# A Minibinder for Hypoxanthine-Guanine Phosphoribosyltransferase, Swap by Swap

The target, hypoxanthine-guanine phosphoribosyltransferase from Betaproteobacteria: MDTIQTLINKSSVLYSEIEIKNAIQDIASQANQTIDASEIYVLCVMNGALIFAGQLLPQLEKNIQYSYIHATRYDNSIIGGSIHWLVKPPKDIEGKTVLILDDILDEGITLNEIVSTCRTMNAKEIYTAVLFDKEITKEKSYSPNFIGLRVPDQFVFGYGLDCKGLGRNLPHLYALK

The starting binder, with 63 residues and three helices: SRAEREIAALAEGLRLMKQYPENSPEYDKGFDGALKARAERSASGVSDDQITAETRAIVKRLN

The predicted pose of the binder on its target:
């Protein structure tokens, strides 16, 4: 079993803490300029977006309500694409301008389902921000409004992203060699 | 029609979510039903914009 330190030793720093914080500041600037509403409801996608949200929220020049959401994909491939809600979006998002915060966009399937759910719950307007956008060759299911940093199609961990439940608290983003 | 059944299912899900408290069994049934109905509308080739418009029309009628 690899320890988190062993995994770090097999990895390189893809983005430093400073680079990530600068990207979050840029997301905040874009959100403040782009989102016309003065009040927004922020939904933090757990667990991965916790640290991102903690750094972003104080920089928003809006009246903020916030909660978290937690969805997992079914692990049964026969069912396909369905998600399981551990924590649903709150009913209070009806009629609100919603900002969804997610840690990384891979194919976009889960984020697309989250957006679809908020639309079904009759949110007035929905924005999405991802801290990391993974560069893959496959066409993505969803295109976010705000993107922090592009990452290559590699295994990454740190700054909210885990390896087997560990490493979310690391201040850098690492890429496995 | 298939579209009429799917829209009726969406409307019933939304009605339950409006009528019952969050996390009640009736709300959860409505939530699951509305999401399933939206997914079926999408699988039938209906655009997200059109499904959103259908949802808003239903909610207006429920208010």
């Amino acid at each position: 079993m690899d320890t988190i330190q062993t995994l770090i030793n097999k990895s390189s720093v893809l983005y430093s803490e400073i680079e990530i914080k600068n990207a979050i500041q840029d997301i905040a600037s874009q959100a403040n300029q782009t989102i016309d509403a003065s009040e927004i409801y922020v939904l933090c996608v757990m667990n991965g977006a916790l640290i991102f949200a903690g750094q972003l929220l104080p920089q928003l020049e809006k009246n903020i309500q916030y909660s978290y959401i937690h969805a997992t994909r079914y692990d049964n491939s026969i069912i396909g694409g369905s998600i399981h809600w551990l924590v649903k979006p709150p009913k209070d998002i009806e009629g609100k301008t919603v900002l969804i915060l997610d840690d990384i966009l891979d194919e976009g399937i889960t984020l697309n389902e989250i957006v679809s759910t908020c639309r079904t719950m009759n949110a007035k307007e929905i924005y999405t921000a991802v801290l990391f956008d993974k560069e893959i060759t496959k066409e993505k299911s969803y295109s976010p409004n705000f993107i922090g940093l592009r990452v290559p199609d590699q295994f990454v961990f740190g700054y909210g992203l885990d390896c087997k439940g560990l490493g979310r608290n690391l201040p850098h983003l690492y890429a496995l060699k | 029609s298939r579209a009429e059944r799917e829209i009726a299912a969406l409307a019933e899900g939304l009605r339950l979510m409006k009528q019952y408290p969050e996390n009640s069994p009736e709300y959860d049934k409505g939530f699951d039903g509305a999401l399933k109905a939206r997914a079926e509308r999408s699988a039938s080739g209906v655009s997200d914009d059109q499904i959103t418009a259908e949802t808003r029309a239903i909610v207006k009628r429920l208010n």

The site on the target has two parts. One runs from Trp85, on a strand, into a loop carrying Lys88, Pro89, Pro90, Lys91 and Glu94. The other is a helix bearing Ser116, Thr117, Arg119, Thr120 and Met121, followed by the loop residues Asn122 to Lys124.

All structures and binding outcomes here are computed, not measured. Each trial makes one or two swaps in the reference, meaning the best binder so far, and is compared with it.

## Trial 1: F31L and R38Y

Following F31L and R38Y, the binder is predicted to bind the target far more weakly. Both positions lie on binder helix 2. In the reference, Phe31 rests against the target's Trp85, Lys88, Pro89, Thr117 and Met121, spanning both parts of the site. Binder Arg38 hydrogen-bonds to target Ser116 and lies against target Arg119, despite their shared positive charge.

The variant cannot be placed reliably on the target, so there are no new contacts to read. Either swap could be responsible, and neither is kept.

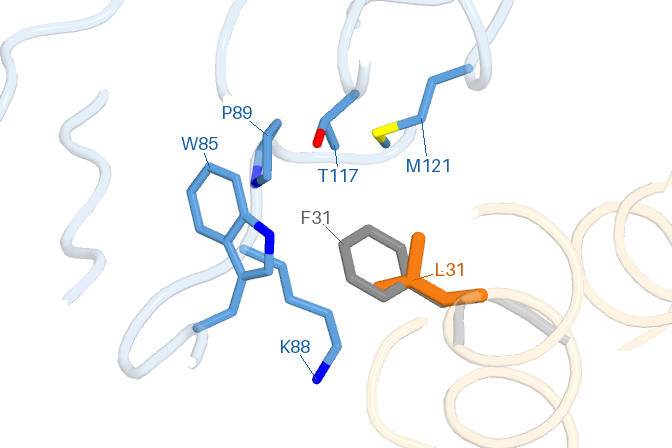
F31L overlaid on the reference pose, with the old side chain in gray, the new one in orange, and target Trp85, Lys88, Pro89, Thr117 and Met121 in blue. In every panel, a dashed line is a polar contact in that particular model; some don't hold up in repeat predictions, and the text doesn't count them.

## Trial 2: K18Q and R38A

With K18Q and R38A, predicted affinity goes down. Position 18, on binder helix 1, only grazes target Lys91, whether as lysine or glutamine. Binder Ala38 gives up the arginine's contacts with target Ser116 and Arg119 and just brushes Thr120.

Separating two positive charges can help, but here the lost hydrogen bond and packing may outweigh that relief. K18Q could also contribute. The starting design remains the reference.

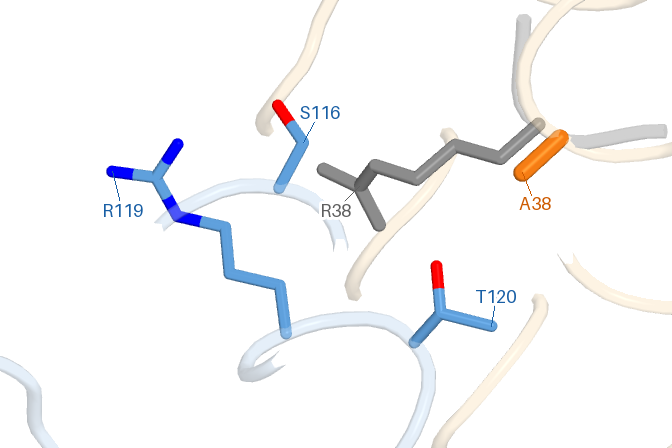
R38A beside target Ser116, Arg119 and Thr120.

## Trial 3: F31M

Consider F31M. Relative to the reference, modelled affinity is greatly lowered, and the swap is dropped. Binder Phe31's broad contact gives way to a complex with no dependable geometry. Methionine is hydrophobic too, but it is flexible and has no flat face, which suggests that the patch between target Trp85 and Met121 is selective about shape.

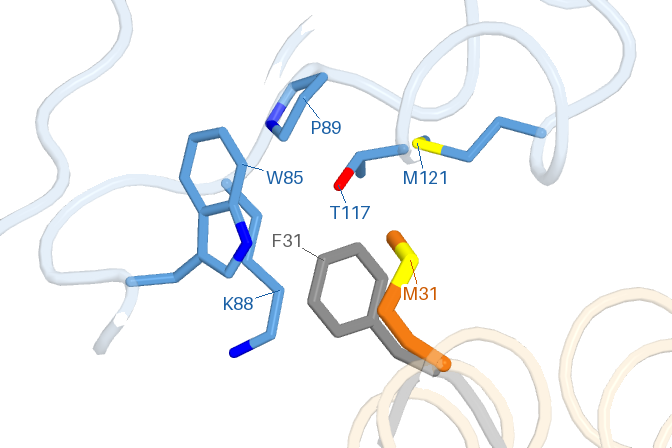
F31M overlaid on the reference pose, among target Trp85, Lys88, Pro89, Thr117 and Met121.

## Trial 4: I7R

Once I7R is made, binding is expected to increase relative to the reference. This swap on binder helix 1 replaces a branched hydrophobic side chain with a long, positively charged one. Neither makes a lasting contact with the target, so the contacts do not explain the gain. I7R is carried forward in the new reference.

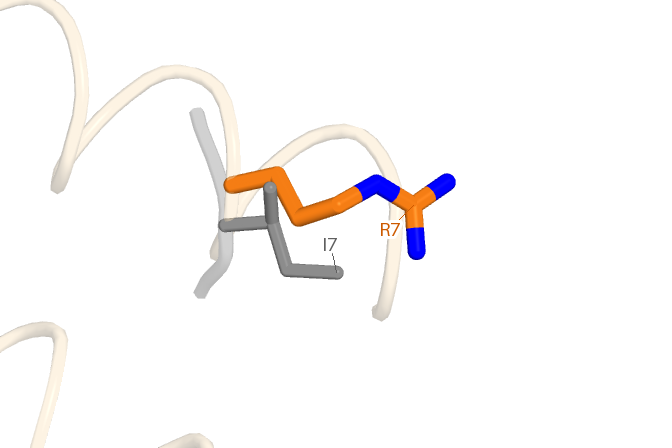
I7R, with no target residue near enough to be drawn.

## Trial 5: F31R

Following F31R, the binder is predicted to hold the target much more weakly. The ring that lay against target Trp85, Pro89 and Met121 is gone, and no convincing bound arrangement emerges. Arginine probably fails to reproduce the compact shape of phenylalanine, and it also brings a positive charge to a largely nonpolar patch beside target Lys88. The reference keeps Phe31.

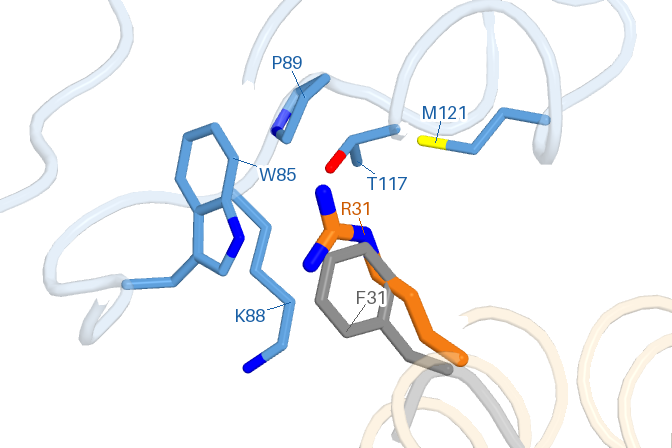
F31R overlaid on the reference pose, among target Trp85, Lys88, Pro89, Thr117 and Met121.

## Trial 6: Y27I and D48E

For Y27I with D48E, computed affinity is sharply down. In the reference, Tyr27 on binder helix 2 lies against target Lys91, while Asp48 on binder helix 3 forms a salt bridge with target Arg119. The variant's placement is too uncertain to assign contacts.

Glutamate preserves the charge of aspartate, whereas isoleucine removes an aromatic face well suited to lying along a lysine chain. Y27I is thus the larger chemical change, but the trial cannot separate the two. Both are discarded.

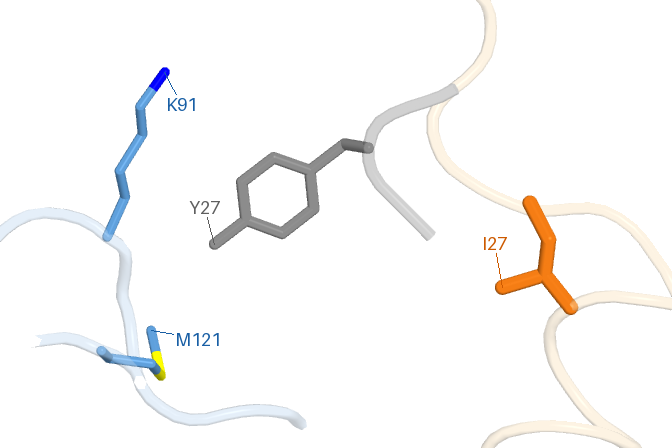
Y27I overlaid on the reference pose, near target Lys91 and Met121.

## Trial 7: D28W

Consider D28W. Predicted affinity falls far below that of the reference. Asp28, on binder helix 2, forms a salt bridge with target Lys88, and with tryptophan there the binder finds no well-defined position. The lost charge pairing, the added bulk, or both may be the cause. Asp28 stays.

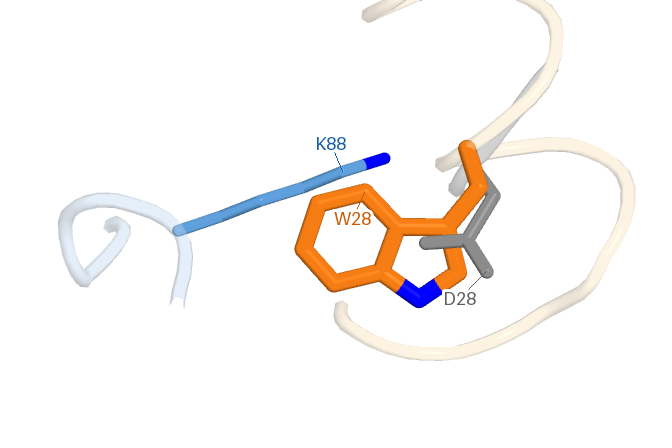
D28W beside target Lys88.

## Trial 8: F31L

When F31L is made alone, binding is expected to decrease greatly, and the reference is unchanged. The contacts of binder Phe31 are again replaced by an uncertain complex. This isolates one swap from trial 1 and shows that leucine can cause a large predicted loss without R38Y. Like methionine, it is hydrophobic but apparently cannot cover this surface as the ring does.

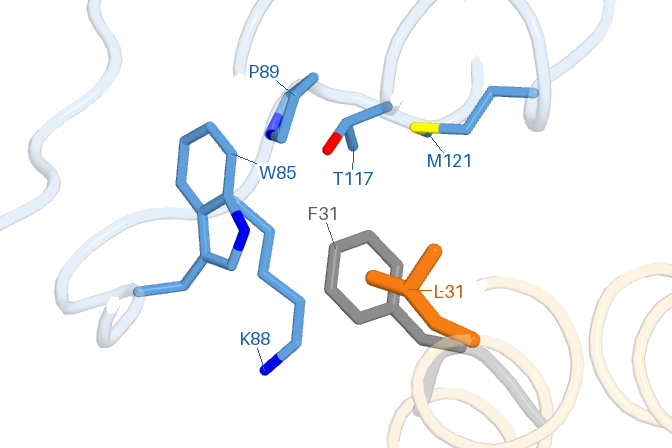
F31L overlaid on the reference pose, among target Trp85, Lys88, Pro89, Thr117 and Met121.

## Trial 9: F31W and R38D

Following F31W and R38D, modelled binding is far weaker. Binder Trp31 touches the same target residues as Phe31 did. Binder Asp38 trades the arginine's contact with target Arg119 for packing and a hydrogen bond with target Thr120, and binder Asp48 gains packing against Arg119.

These contacts look reasonable and do not account for the loss. The larger ring may fit less well, or aspartate may unsettle helix 2, since it is a poor helix former. Neither swap is kept.

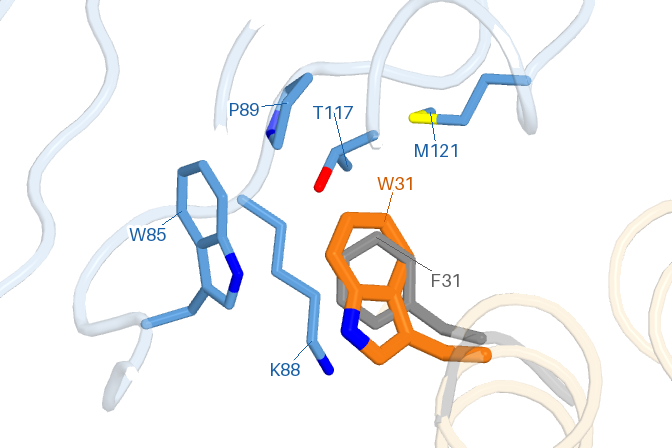
F31W among target Trp85, Lys88, Pro89, Thr117 and Met121.

## Trial 10: R38E and R56I

With R38E and R56I, predicted affinity drops steeply. In the reference, binder Arg38 lies against target Arg119, and Arg56 on binder helix 3 hydrogen-bonds to the backbone of target Lys124.

Glutamate might seem a natural partner for Arg119, but the variant yields no trustworthy complex in which to see such a pair. Isoleucine, meanwhile, has no side-chain hydrogen-bond donor. Losing either arginine could explain the result, and the reference retains both.

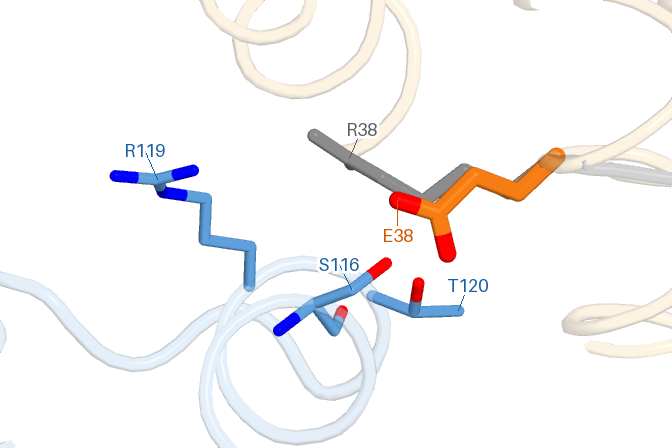
R38E overlaid on the reference pose, near target Ser116, Arg119 and Thr120.

## Trial 11: A57E and V59F

Consider A57E together with V59F, both on binder helix 3. Relative to the reference, computed affinity is raised. Binder Val59 touched only target Asn122, whereas Phe59 also reaches Glu94 and Met121. Position 57 has no persistent target contact before or after. Elsewhere, binder Arg38 stops packing against target Arg119.

The larger ring plausibly helps by spanning both parts of the site, although an indirect effect of A57E cannot be excluded. Both swaps join I7R in the reference.

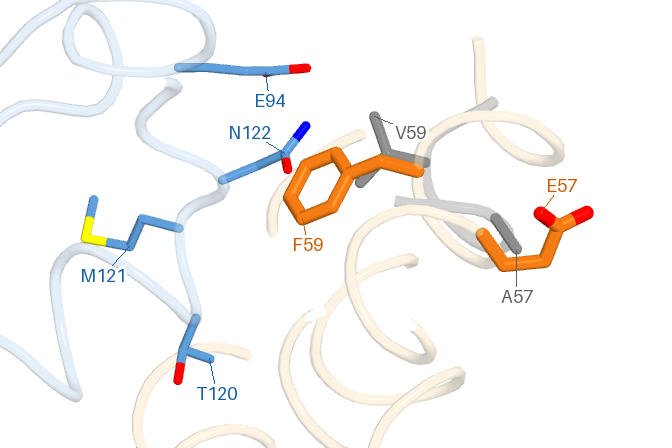
V59F and A57E, with target Glu94, Thr120, Met121 and Asn122.

## Trial 12: E22R and F59E

Once E22R and F59E are introduced, binding is expected to decrease greatly. In the reference, Glu22 in a binder loop sits against target Lys91 and hydrogen-bonds to its backbone, while binder Phe59 covers target Glu94, Met121 and Asn122. The variant has no reliable binding geometry.

Each swap could bring like charges together: arginine near Lys91, and glutamate near Glu94. F59E also removes the ring. Their shares of the loss are unknown, and both are dropped.

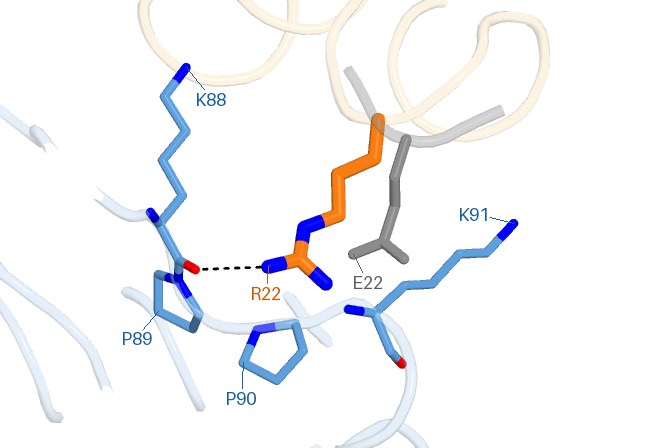
E22R near target Lys88, Pro89, Pro90 and Lys91.

## Trial 13: E22D and T55I

Following E22D and T55I, the binder is predicted to bind more strongly. Binder Asp22 keeps the glutamate's packing against target Lys91 and the hydrogen bond to its backbone. Ile55, on binder helix 3, rests on target Thr120 as threonine did. The salt bridge from binder Asp48 to target Arg119 disappears.

The contacts alone do not explain the gain. A shorter acid may have less freedom to lose on binding, and isoleucine may better suit the methyl group of Thr120. Neither swap is isolated, and both enter the reference.

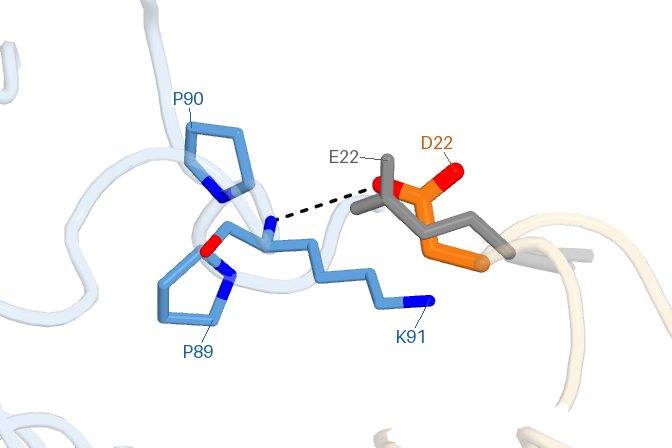
E22D beside target Pro89, Pro90 and Lys91.

## Trial 14: K18Y and P21F

For K18Y with P21F, modelled affinity is down by a wide margin. In the current reference, binder Lys18 forms a salt bridge with target Glu94, and its backbone hydrogen-bonds to target Lys91. Pro21, in the binder loop, only skims Lys91. The variant's position on the target is unresolved.

Tyrosine cannot keep the salt bridge, and replacing proline may reshape the loop that holds binder Tyr20 and Asp22 against Lys91. Either could matter, and the reference stands.

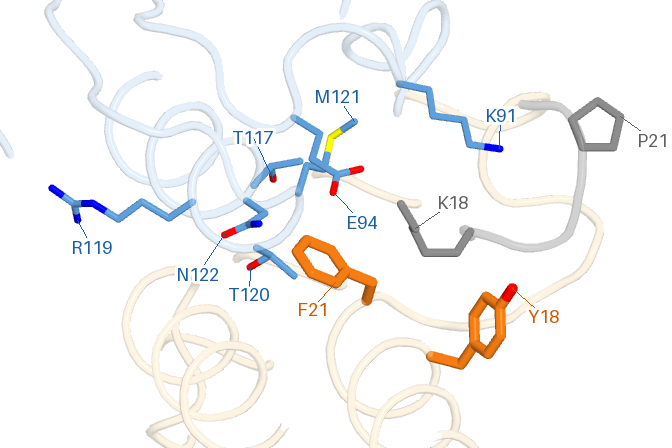
K18Y and P21F overlaid on the reference pose, with target residues including Lys91, Glu94 and Met121.

## Trial 15: Y27I and L35K

Consider Y27I with L35K. Predicted affinity is greatly lowered. On binder helix 2, Tyr27 lay against target Lys91, and Leu35 against target Thr117 and Thr120. No credible complex shows what their replacements do.

Lysine may be too long and polar for the place leucine occupies. Y27I has now appeared in two large losses, which casts suspicion on it, but each time with another swap. Neither change is carried forward.

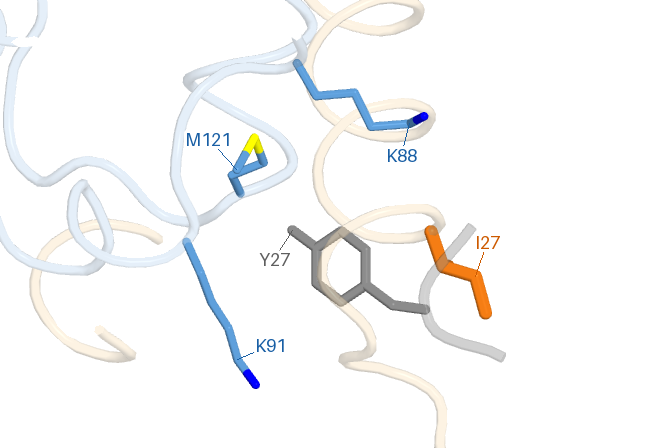
Y27I overlaid on the reference pose, near target Lys88, Lys91 and Met121.

## Trial 16: L35F

Once L35F is made, binding is expected to fall far below that of the reference. Binder Leu35 packs against target Thr117 and Thr120, whereas Phe35 only grazes Thr117. The larger side chain makes less contact, suggesting that a rigid ring cannot settle where leucine does. Leu35 stays.

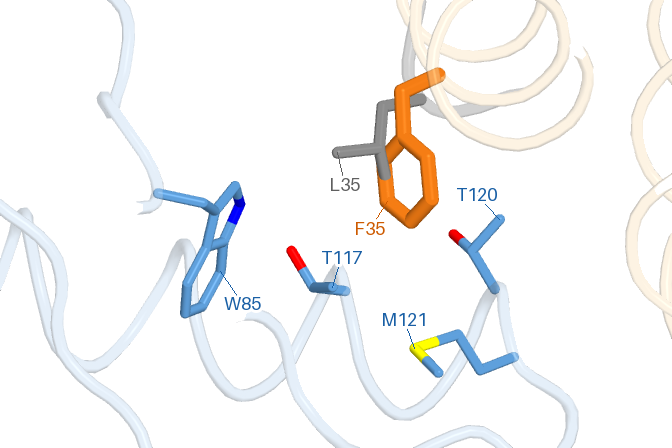
L35F with target Trp85, Thr117, Thr120 and Met121.

## The resulting design

The best design carries I7R, E22D, T55I, A57E and V59F. It is predicted to bind far better than the starting binder, and its interface is modelled with confidence.

Its sequence: SRAERERAALAEGLRLMKQYPDNSPEYDKGFDGALKARAERSASGVSDDQITAEIREIFKRLN

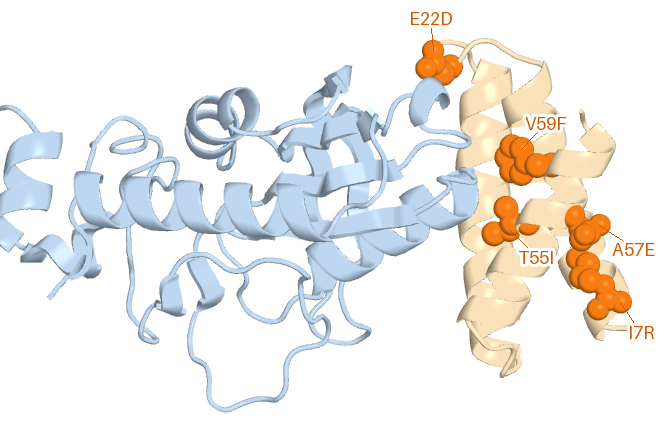
The final complex, with the target in pale blue, the binder in pale orange, and side chains that differ from the start as orange spheres.

## What this target wants from a binder

On binder helix 2, the predictions favor phenylalanine at 31, against target Trp85, Lys88, Pro89 and Thr117. They also favor aspartate at 28, paired with target Lys88, and leucine at 35, against target Thr117 and Thr120. These interface preferences are the best supported, because single swaps test them.

Evidence for the surrounding positions comes from paired swaps and is less certain. Around target Lys91, the predictions favor binder Tyr27 and a short acid at 22, alongside backbone hydrogen bonds from binder Met17, Lys18 and Tyr20. Lys18 also supplies a positive partner for target Glu94. Long hydrogen-bond donors appear to suit binder positions 38 and 56: in the final design, Arg38 reaches target Ser116 and Thr120, and Arg56 reaches target Asn122 and the Lys124 backbone. Hydrophobic Ile55 and aromatic Phe59 complete the contact from binder helix 3. Arg7 is favored without a steady target contact, while the salt bridge from binder Asp48 seems dispensable.

The predictions argue against leucine, methionine or arginine at binder position 31, tryptophan at 28, and phenylalanine at 35. More tentatively, they discourage enlarging the ring at 31, removing the ring at 27, replacing Arg38, or placing like charges beside target Lys91 and Glu94.